Designing a minibinder for the sensor histidine kinase TmoS

The target is the sensor histidine kinase TmoS from Candidatus Brocadiales, possibly a single domain of it.

Target sequence: MSKKIMIIEDDQSFHDLYTELLEDTDYKITCTYDGVEAMKKLEEDKPDLIILDMLLDLMAGDTFFRLIRNMPEYVDIPIIVVSGYPEQAYVILKDMDKSLTFLNKTEVCEKLIGKINSRIG

Starting binder: NEELLEAEREFRRETRIFVRQATEIYATKRDRRRRRRRRRGEDTEEDEEKDEAEVEEKAQRLAEYFQRQLQEFLEEAEAQ

Structure prediction before any mutation:
């Protein structure tokens, strides 16, 4: 049974990159462009892991993260936070969940698959 | 401003390396798709042209993403 990954990212070039990176894996990928779309998709088909981009918009990854961490049905889903500003994302989120994985956008080619595998592989 | 120039140089260097890495991934996946089509006898000249354009387009869009990020950084620094 294939594990499912939801990607929350508003930039098409990074959606394309993620799709190519994961193409040869057994993971099933759902791509979403913002937190509203992500919430709808969560209700339809719960993922095994979420890749979250903190720079989506002002109501952005931070708001989405706070929302799902208060919902018992989603609170345990592992999240990899991908950001162009990982120190800023770390400061914002570290006190809310110390188990989060943080990754710079420039590291995804080298490290993303390994991080996914260590969490759900 | 010497610090700003150095930050700009390092950002350009880091993102150039990353775009090159991504381009290699796109090219590798393209080659696998091309081989699969050839084994099935389905490969055409039009398919090969699409494959090459796709790699270039994806790499260019990624480079443009980082150029926009750099431009925003430089504009913010000038406003300070």
């Amino acid at each position: 049974m294939s594990k499912k990954i939801m990607i929350i990212e508003d930039d098409q070039s990074f959606h394309d990159l993620y799709t190519e990176l994961l193409e040869d894996t057994d993971y099933k990928i759902t791509c979403t462009y913002d937190g509203v779309e992500a919430m709808k998709k969560l209700e339809e088909d719960k993922p095994d892991l979420i890749i979250l981009d903190m720079l989506l918009d002002l109501m952005a990854g931070d708001t989405f993260f706070r929302l799902i961490r208060n919902m018992p049905e989603y609170v345990d889903i592992p999240i990899i936070v991908v950001s162009g500003y990982p120190e800023q994302a770390y400061v914002i989120l570290k006190d809310m969940d110390k188990s989060l994985t943080f990754l710079n956008k420039t590291e995804v080619c080298e490290k993303l698959i390994g991080k996914i595998n260590s969490r759900i592989g | 401003n010497e610090e700003l120039l150095e930050a700009e140089r390092e950002f350009r260097r880091e993102t150039r390396i990353f775009v090159r890495q991504a381009t290699e991934i796109y090219a590798t996946k393209r080659d696998r798709r091309r081989r699969r089509r050839r084994r099935r006898g389905e490969d055409t000249e039009e398919d090969e042209e699409k494959d090459e354009a796709e790699v270039e387009e994806k790499a260019q869009r990624l480079a443009e993403y980082f150029q926009r990020q750099l431009q925003e950084f430089l504009e913010e620094a000038e406003a300070q």

None of these binders has been made or tested, so every structure and outcome is a computed prediction.

After glutamate in place of Gln21 and alanine in place of Phe66, how well does this binder bind? Probably less well than before. Gln21 hydrogen-bonds to the target's Glu110, and Phe66 rests on the target's Phe14 and Thr106. The variant cannot be placed reliably. Glutamate may repel Glu110 and alanine may leave a gap, but the effects cannot be separated.

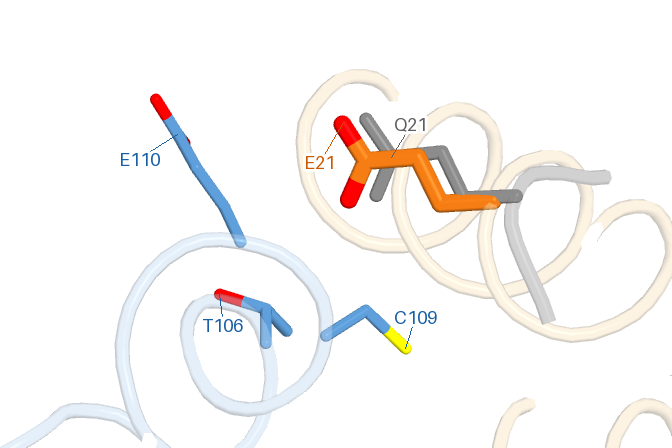
Glutamate in place of Gln21 near the target's Thr106, Cys109 and Glu110, with the old side chain gray, the new one orange and target residues blue. Dashes in these pictures mark polar contacts in a single prediction; only those that persist from model to model count as bonds in the text.

Is lysine in place of Arg32, with glutamine in place of Arg61, an upgrade? No, more of a predicted sidegrade. Lysine keeps the salt bridge to the target's Asp24, so either positive side chain seems to serve. Glutamine, like Arg61, only grazes the target's Ser13 and Asp16. The starting binder remains the best design so far.

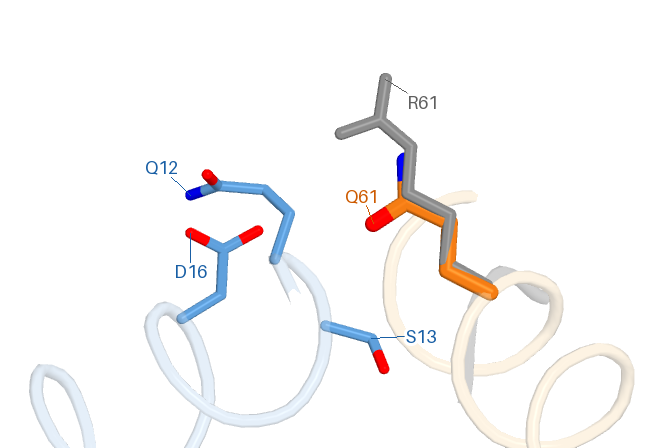
Glutamine in place of Arg61, with the target's Gln12, Ser13 and Asp16.

Would leucine in place of Gln21 and valine in place of Arg61 hurt how this binder sticks to the target? Yes, they are predicted to hurt. No dependable binding position emerges. Leucine cannot hydrogen-bond to the target's Glu110, and valine is a poor helix former, so either could contribute.

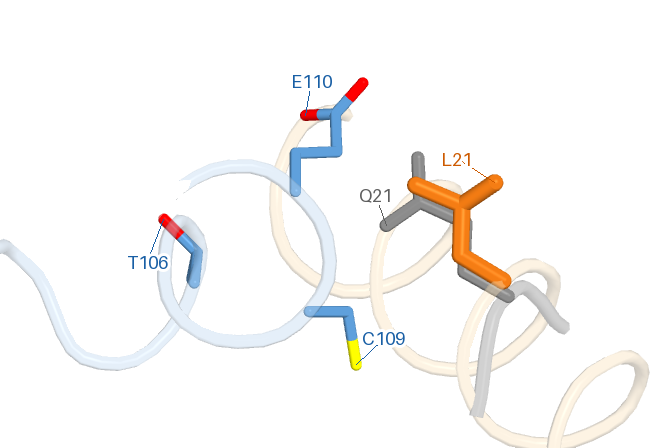
Leucine in place of Gln21, with the target's Thr106, Cys109 and Glu110.

Is binding lost with threonine in place of Ala22 and leucine in place of Ile25? No, it is expected to be preserved. Threonine presses against the target's Leu17 and Cys109, which alanine only brushes, while position 25 keeps the target's Leu21 but lets go of Cys109. Gains and losses may cancel, and neither mutation is kept.

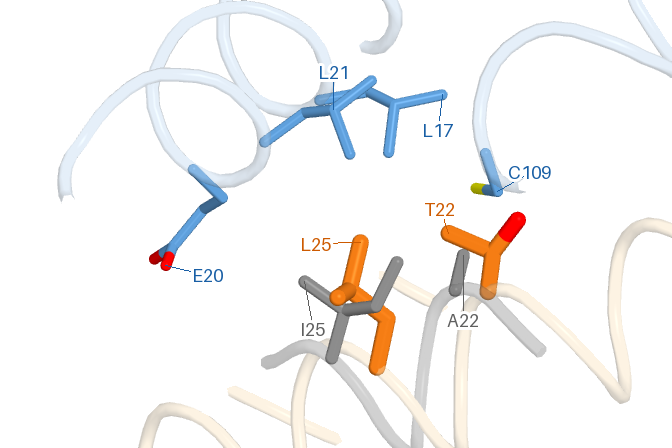
Threonine in place of Ala22 and leucine in place of Ile25, with the target's Leu17, Glu20, Leu21 and Cys109.

How would you describe the impact on binding of leucine in place of Ile25 and threonine in place of Phe66? Negligible, most likely. Leucine lies against the target's Glu20 and Leu21, while threonine gives up the ring's contacts with the target's Phe14 and Thr106. The binder's Gln21 loses its hydrogen bond, and its Arg61 gains a salt bridge to the target's Asp16. Neither that hydrogen bond nor the ring appears indispensable. The pair is not carried forward.

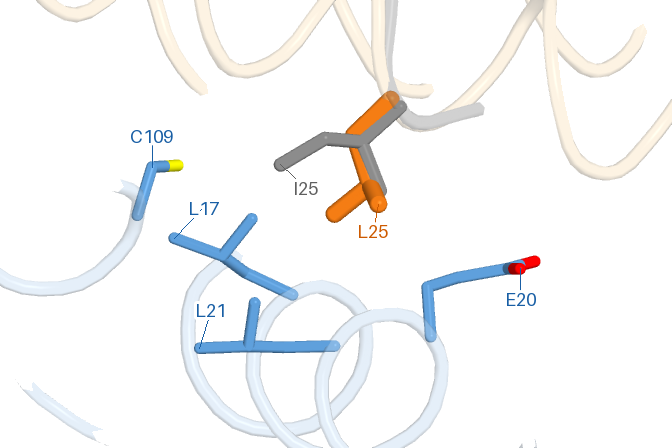
Leucine in place of Ile25, with the target's Leu17, Glu20, Leu21 and Cys109.

What do glutamine in place of Glu14 and tyrosine in place of Phe66 do to the strength of the complex? They are predicted to weaken it greatly. Glu14 only skims the target's Thr106, while Phe66 sits against Thr106 and the target's Phe14. The variant's placement is uncertain. Since the smaller threonine is tolerated at 66, tyrosine's hydroxyl may lack room, though glutamine could share the blame.

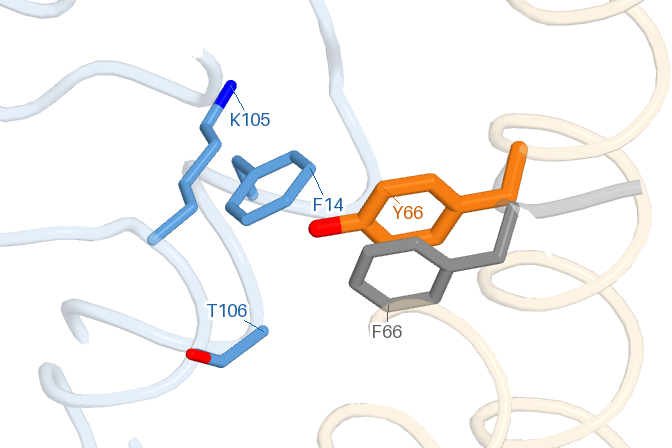
Tyrosine in place of Phe66, with the target's Phe14, Lys105 and Thr106.

After tyrosine in place of Arg32 and alanine in place of Arg68, how well does this binder bind? Probably less well than before. The arginines form salt bridges with the target's Asp24 and Asp11, respectively, and neither replacement holds a lasting contact. A new bridge from the binder's Arg61 to the target's Asp16 apparently cannot compensate, suggesting that this acidic surface rewards positive charge.

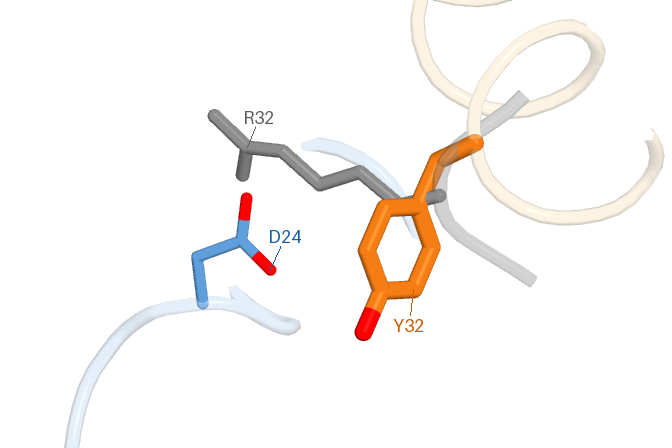
Tyrosine in place of Arg32, with the target's Asp24.

Is lysine in place of Phe18, with tryptophan in place of Gln69, an upgrade? No, it is a large predicted downgrade. Phe18 nestles among the target's Phe14, Leu17, Thr106, Val108 and Cys109, whereas Gln69 merely brushes the target's Tyr85. No convincing complex results. Burying a charge in that mostly nonpolar pocket is a plausible cause, though bulky tryptophan may also interfere.

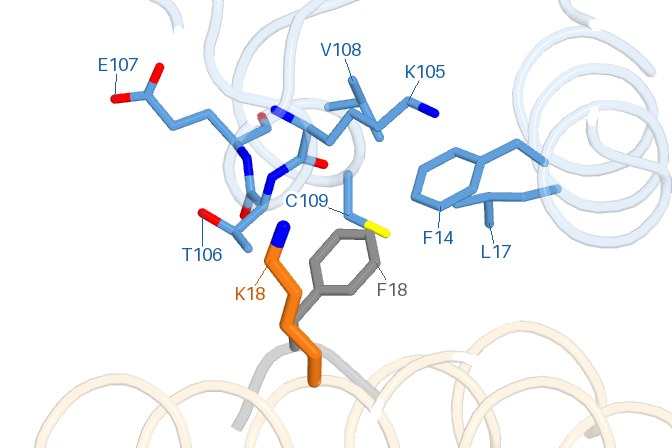
Lysine in place of Phe18, laid onto the earlier design's pose, with target residues including Phe14, Leu17, Thr106, Val108 and Cys109.

Would proline in place of Gln21 and histidine in place of Arg61 hurt how this binder sticks to the target? Yes, they are predicted to hurt badly. The variant finds no clear seat on the target. Proline removes the side chain that meets the target's Cys109 and Glu110 and probably distorts the binder's first helix. Histidine's share is unknown.

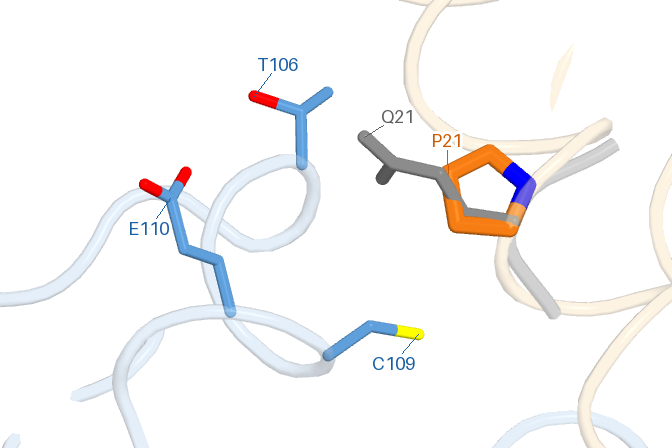
Proline in place of Gln21, with the target's Thr106, Cys109 and Glu110.

Is binding lost with tyrosine in place of Phe18 and leucine in place of Lys29? Yes, predicted binding declines sharply. The variant cannot be positioned with confidence. Tyrosine brings a hydroxyl to Phe18's greasy pocket, and leucine cannot reproduce Lys29's salt bridge to the target's Asp24. Both replacements tried at 18 add polarity, which hints that the pocket dislikes it, but neither is tested alone.

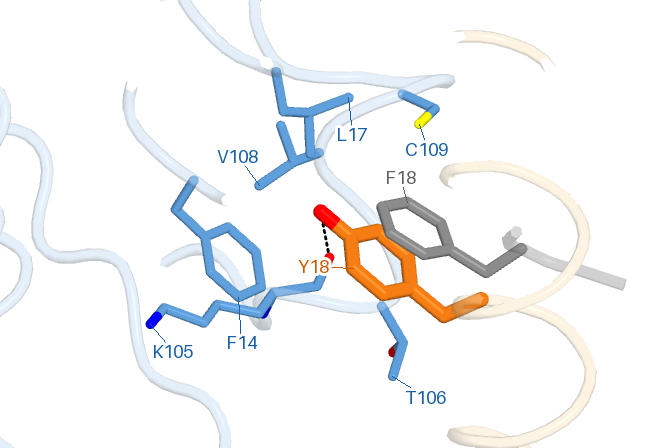
Tyrosine in place of Phe18, with target residues including Phe14, Leu17, Thr106, Val108 and Cys109.

How would you describe the impact on binding of phenylalanine in place of Tyr26 and alanine in place of Arg61? Positive, most likely. The ring still lies against the target's Leu17 and Glu20, and alanine only grazes the target's Ser13. The binder's Ala22 now settles against Leu17, and its Leu62 against Ser13. Shedding a hydroxyl and a long side chain may allow a closer fit, though neither earns the credit alone. This becomes the best design so far.

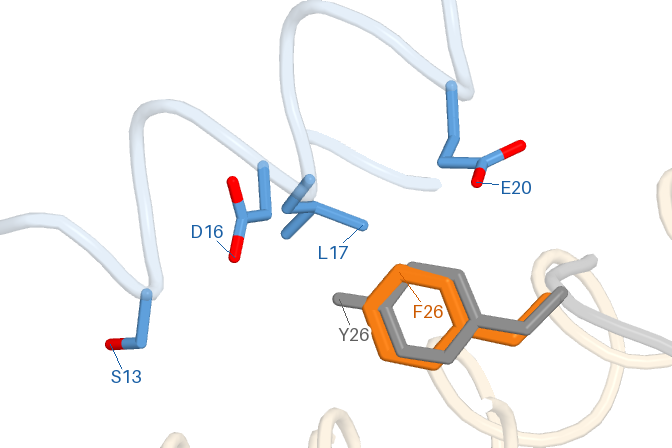
Phenylalanine in place of Tyr26, with the target's Ser13, Asp16, Leu17 and Glu20.

What do valine in place of Ile25 and valine in place of Ala59 do to the strength of the complex? They are predicted to strengthen it. In the best design so far, Ile25 leans only on the target's Cys109, while Val25 also meets Leu17, Glu20 and Leu21. Position 59 has no lasting target contact either way. The binder's Phe26 gains the target's Asp16 and its Leu62 gains Leu17, while its Phe18 loses Val108 and its Gln21 loses Glu110. The shorter side chain at 25 may let the helix settle better. Both mutations are kept.

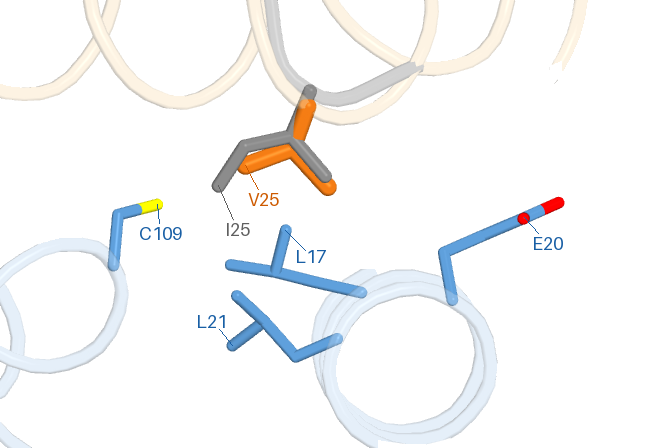
Valine in place of Ile25, with the target's Leu17, Glu20, Leu21 and Cys109.

After lysine in place of Glu14, how well does this binder bind? Probably better than before. Lysine keeps the contact with the target's Thr106 and adds a salt bridge to its Glu107, which glutamate would tend to repel. The binder's Ala7, Phe11 and Lys29 also pick up the target's Gln88, Tyr85 and Glu23, respectively. This lone mutation earns the credit, probably through better charge matching, and joins the best design so far.

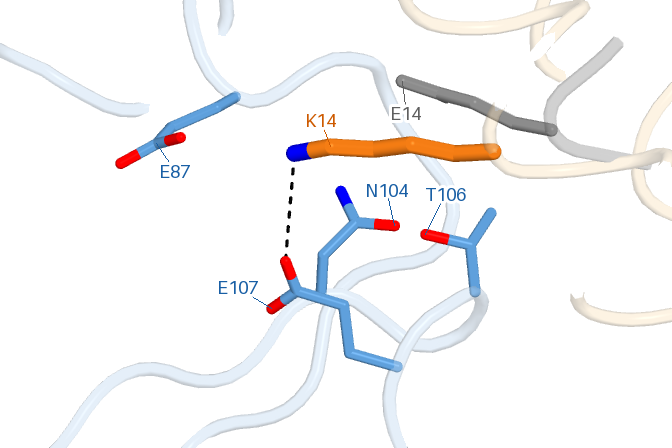
Lysine in place of Glu14, with the target's Glu87, Asn104, Thr106 and Glu107.

Is histidine in place of Phe66 an upgrade? No, more of a predicted sidegrade. Histidine retains the target's Lys105 and Thr106 but loses its Phe14, and the binder's Ala7 and Phe11 slip from the target's Gln88 and Tyr85. The contacts do not explain why this costs so little. Phe66 stays.

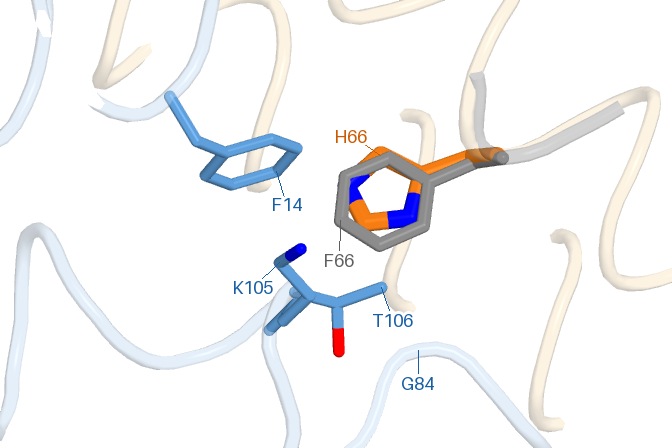
Histidine in place of Phe66, with the target's Phe14, Gly84, Lys105 and Thr106.

Would lysine in place of Glu72 hurt how this binder sticks to the target? No, likely no real effect. Glu72 hydrogen-bonds to the target's Tyr85, whereas lysine lies against the target's Leu56. The binder's Glu76 takes over the hydrogen bond, which may explain the even result. Glu72 stays.

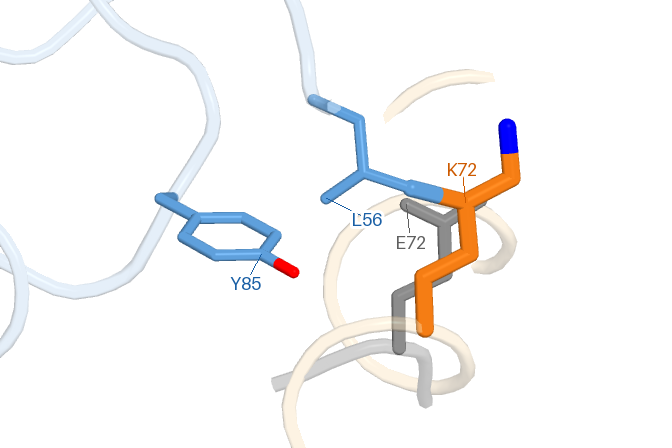
Lysine in place of Glu72, with the target's Leu56 and Tyr85.

Is binding lost with arginine in place of Phe11? Yes, predicted binding declines. Phe11 covers the target's Gly84, Tyr85 and Pro86, and arginine keeps only Tyr85. The binder's Lys14 also loses its salt bridge, and its Ala7 and Gln69 lose contacts. A flat, nonpolar ring seems to suit this loop better than a flexible, charged chain, so Phe11 remains.

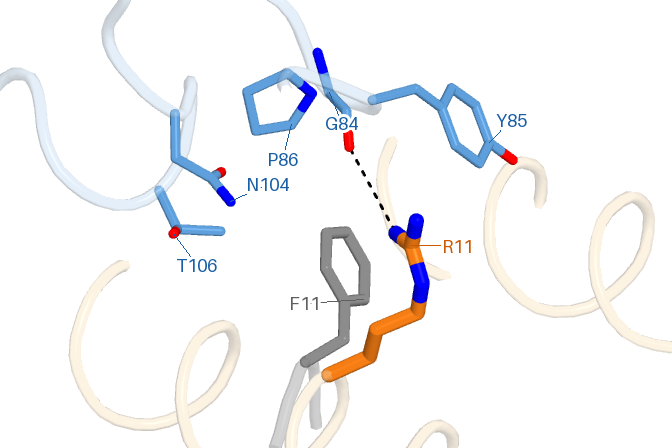
Arginine in place of Phe11, with target residues including Gly84, Tyr85 and Pro86.

How would you describe the impact on binding of valine in place of Ala22 and asparagine in place of Tyr65? Strongly negative, most likely. Tyr65 rests on the target's Asp11, Phe14 and Lys105 and hydrogen-bonds to Lys105. Asparagine makes no lasting contact, and although valine meets the target's Leu17, the binder adopts a different pose. Since similarly sized threonine is tolerated at 22 in an earlier round, losing Tyr65 is the likelier cause, though unproven.

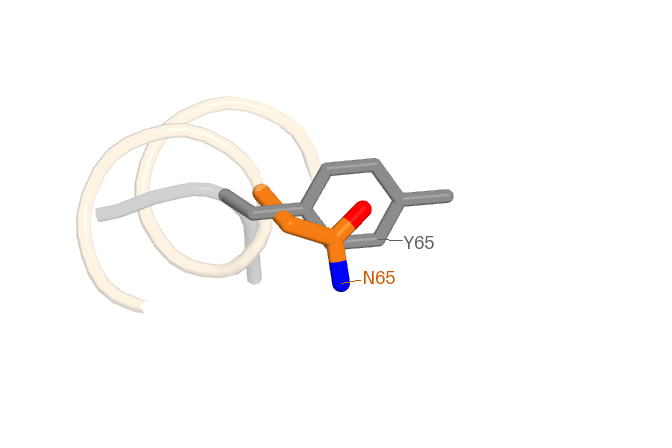
Asparagine in place of Tyr65, with the old binder laid onto the new pose and no target residue close enough to be drawn.

The best design overall carries Lys14, Val25, Phe26, Val59 and Ala61. It is predicted to bind far better than the starting binder, with a confidently modelled interface.

Final binder: NEELLEAEREFRRKTRIFVRQATEVFATKRDRRRRRRRRRGEDTEEDEEKDEAEVEEKVQALAEYFQRQLQEFLEEAEAQ

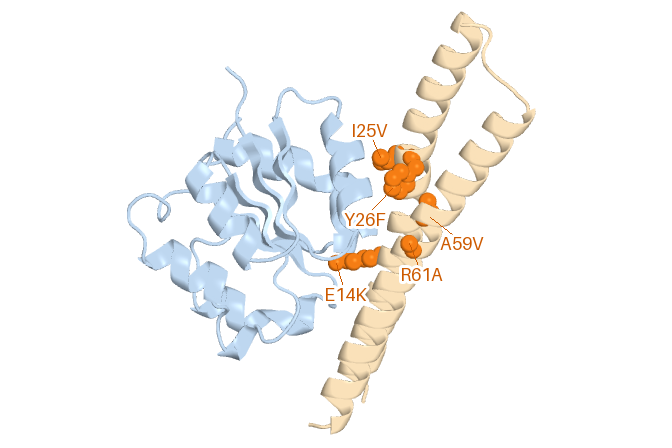
The final complex, with the target pale blue, the binder pale orange and side chains that differ from the start as orange spheres.

The predictions favor a nonpolar core over the target's Phe14, Leu17, Leu21 and Cys109, supplied by the binder's Phe18, Val25, Phe26 and Leu62. They also favor the binder's Phe11 on the target's Gly84 to Pro86 loop, and its Tyr65 against the target's Phe14 and Lys105. Around this core, they favor positive side chains facing acidic ones: the binder's Lys14, Lys29 and Arg32 opposite the target's Glu107, Glu23 and Asp24. Binder position 61 can be small, position 66 accepts histidine or threonine, and position 72 accepts either charge.

The predictions argue against arginine at binder position 11 and glutamate at 14. On evidence from paired mutations only, they also discourage polar groups at 18, replacing Gln21, tyrosine at 66, shrinking Tyr65, and removing the positive charges that face the target's acidic rim.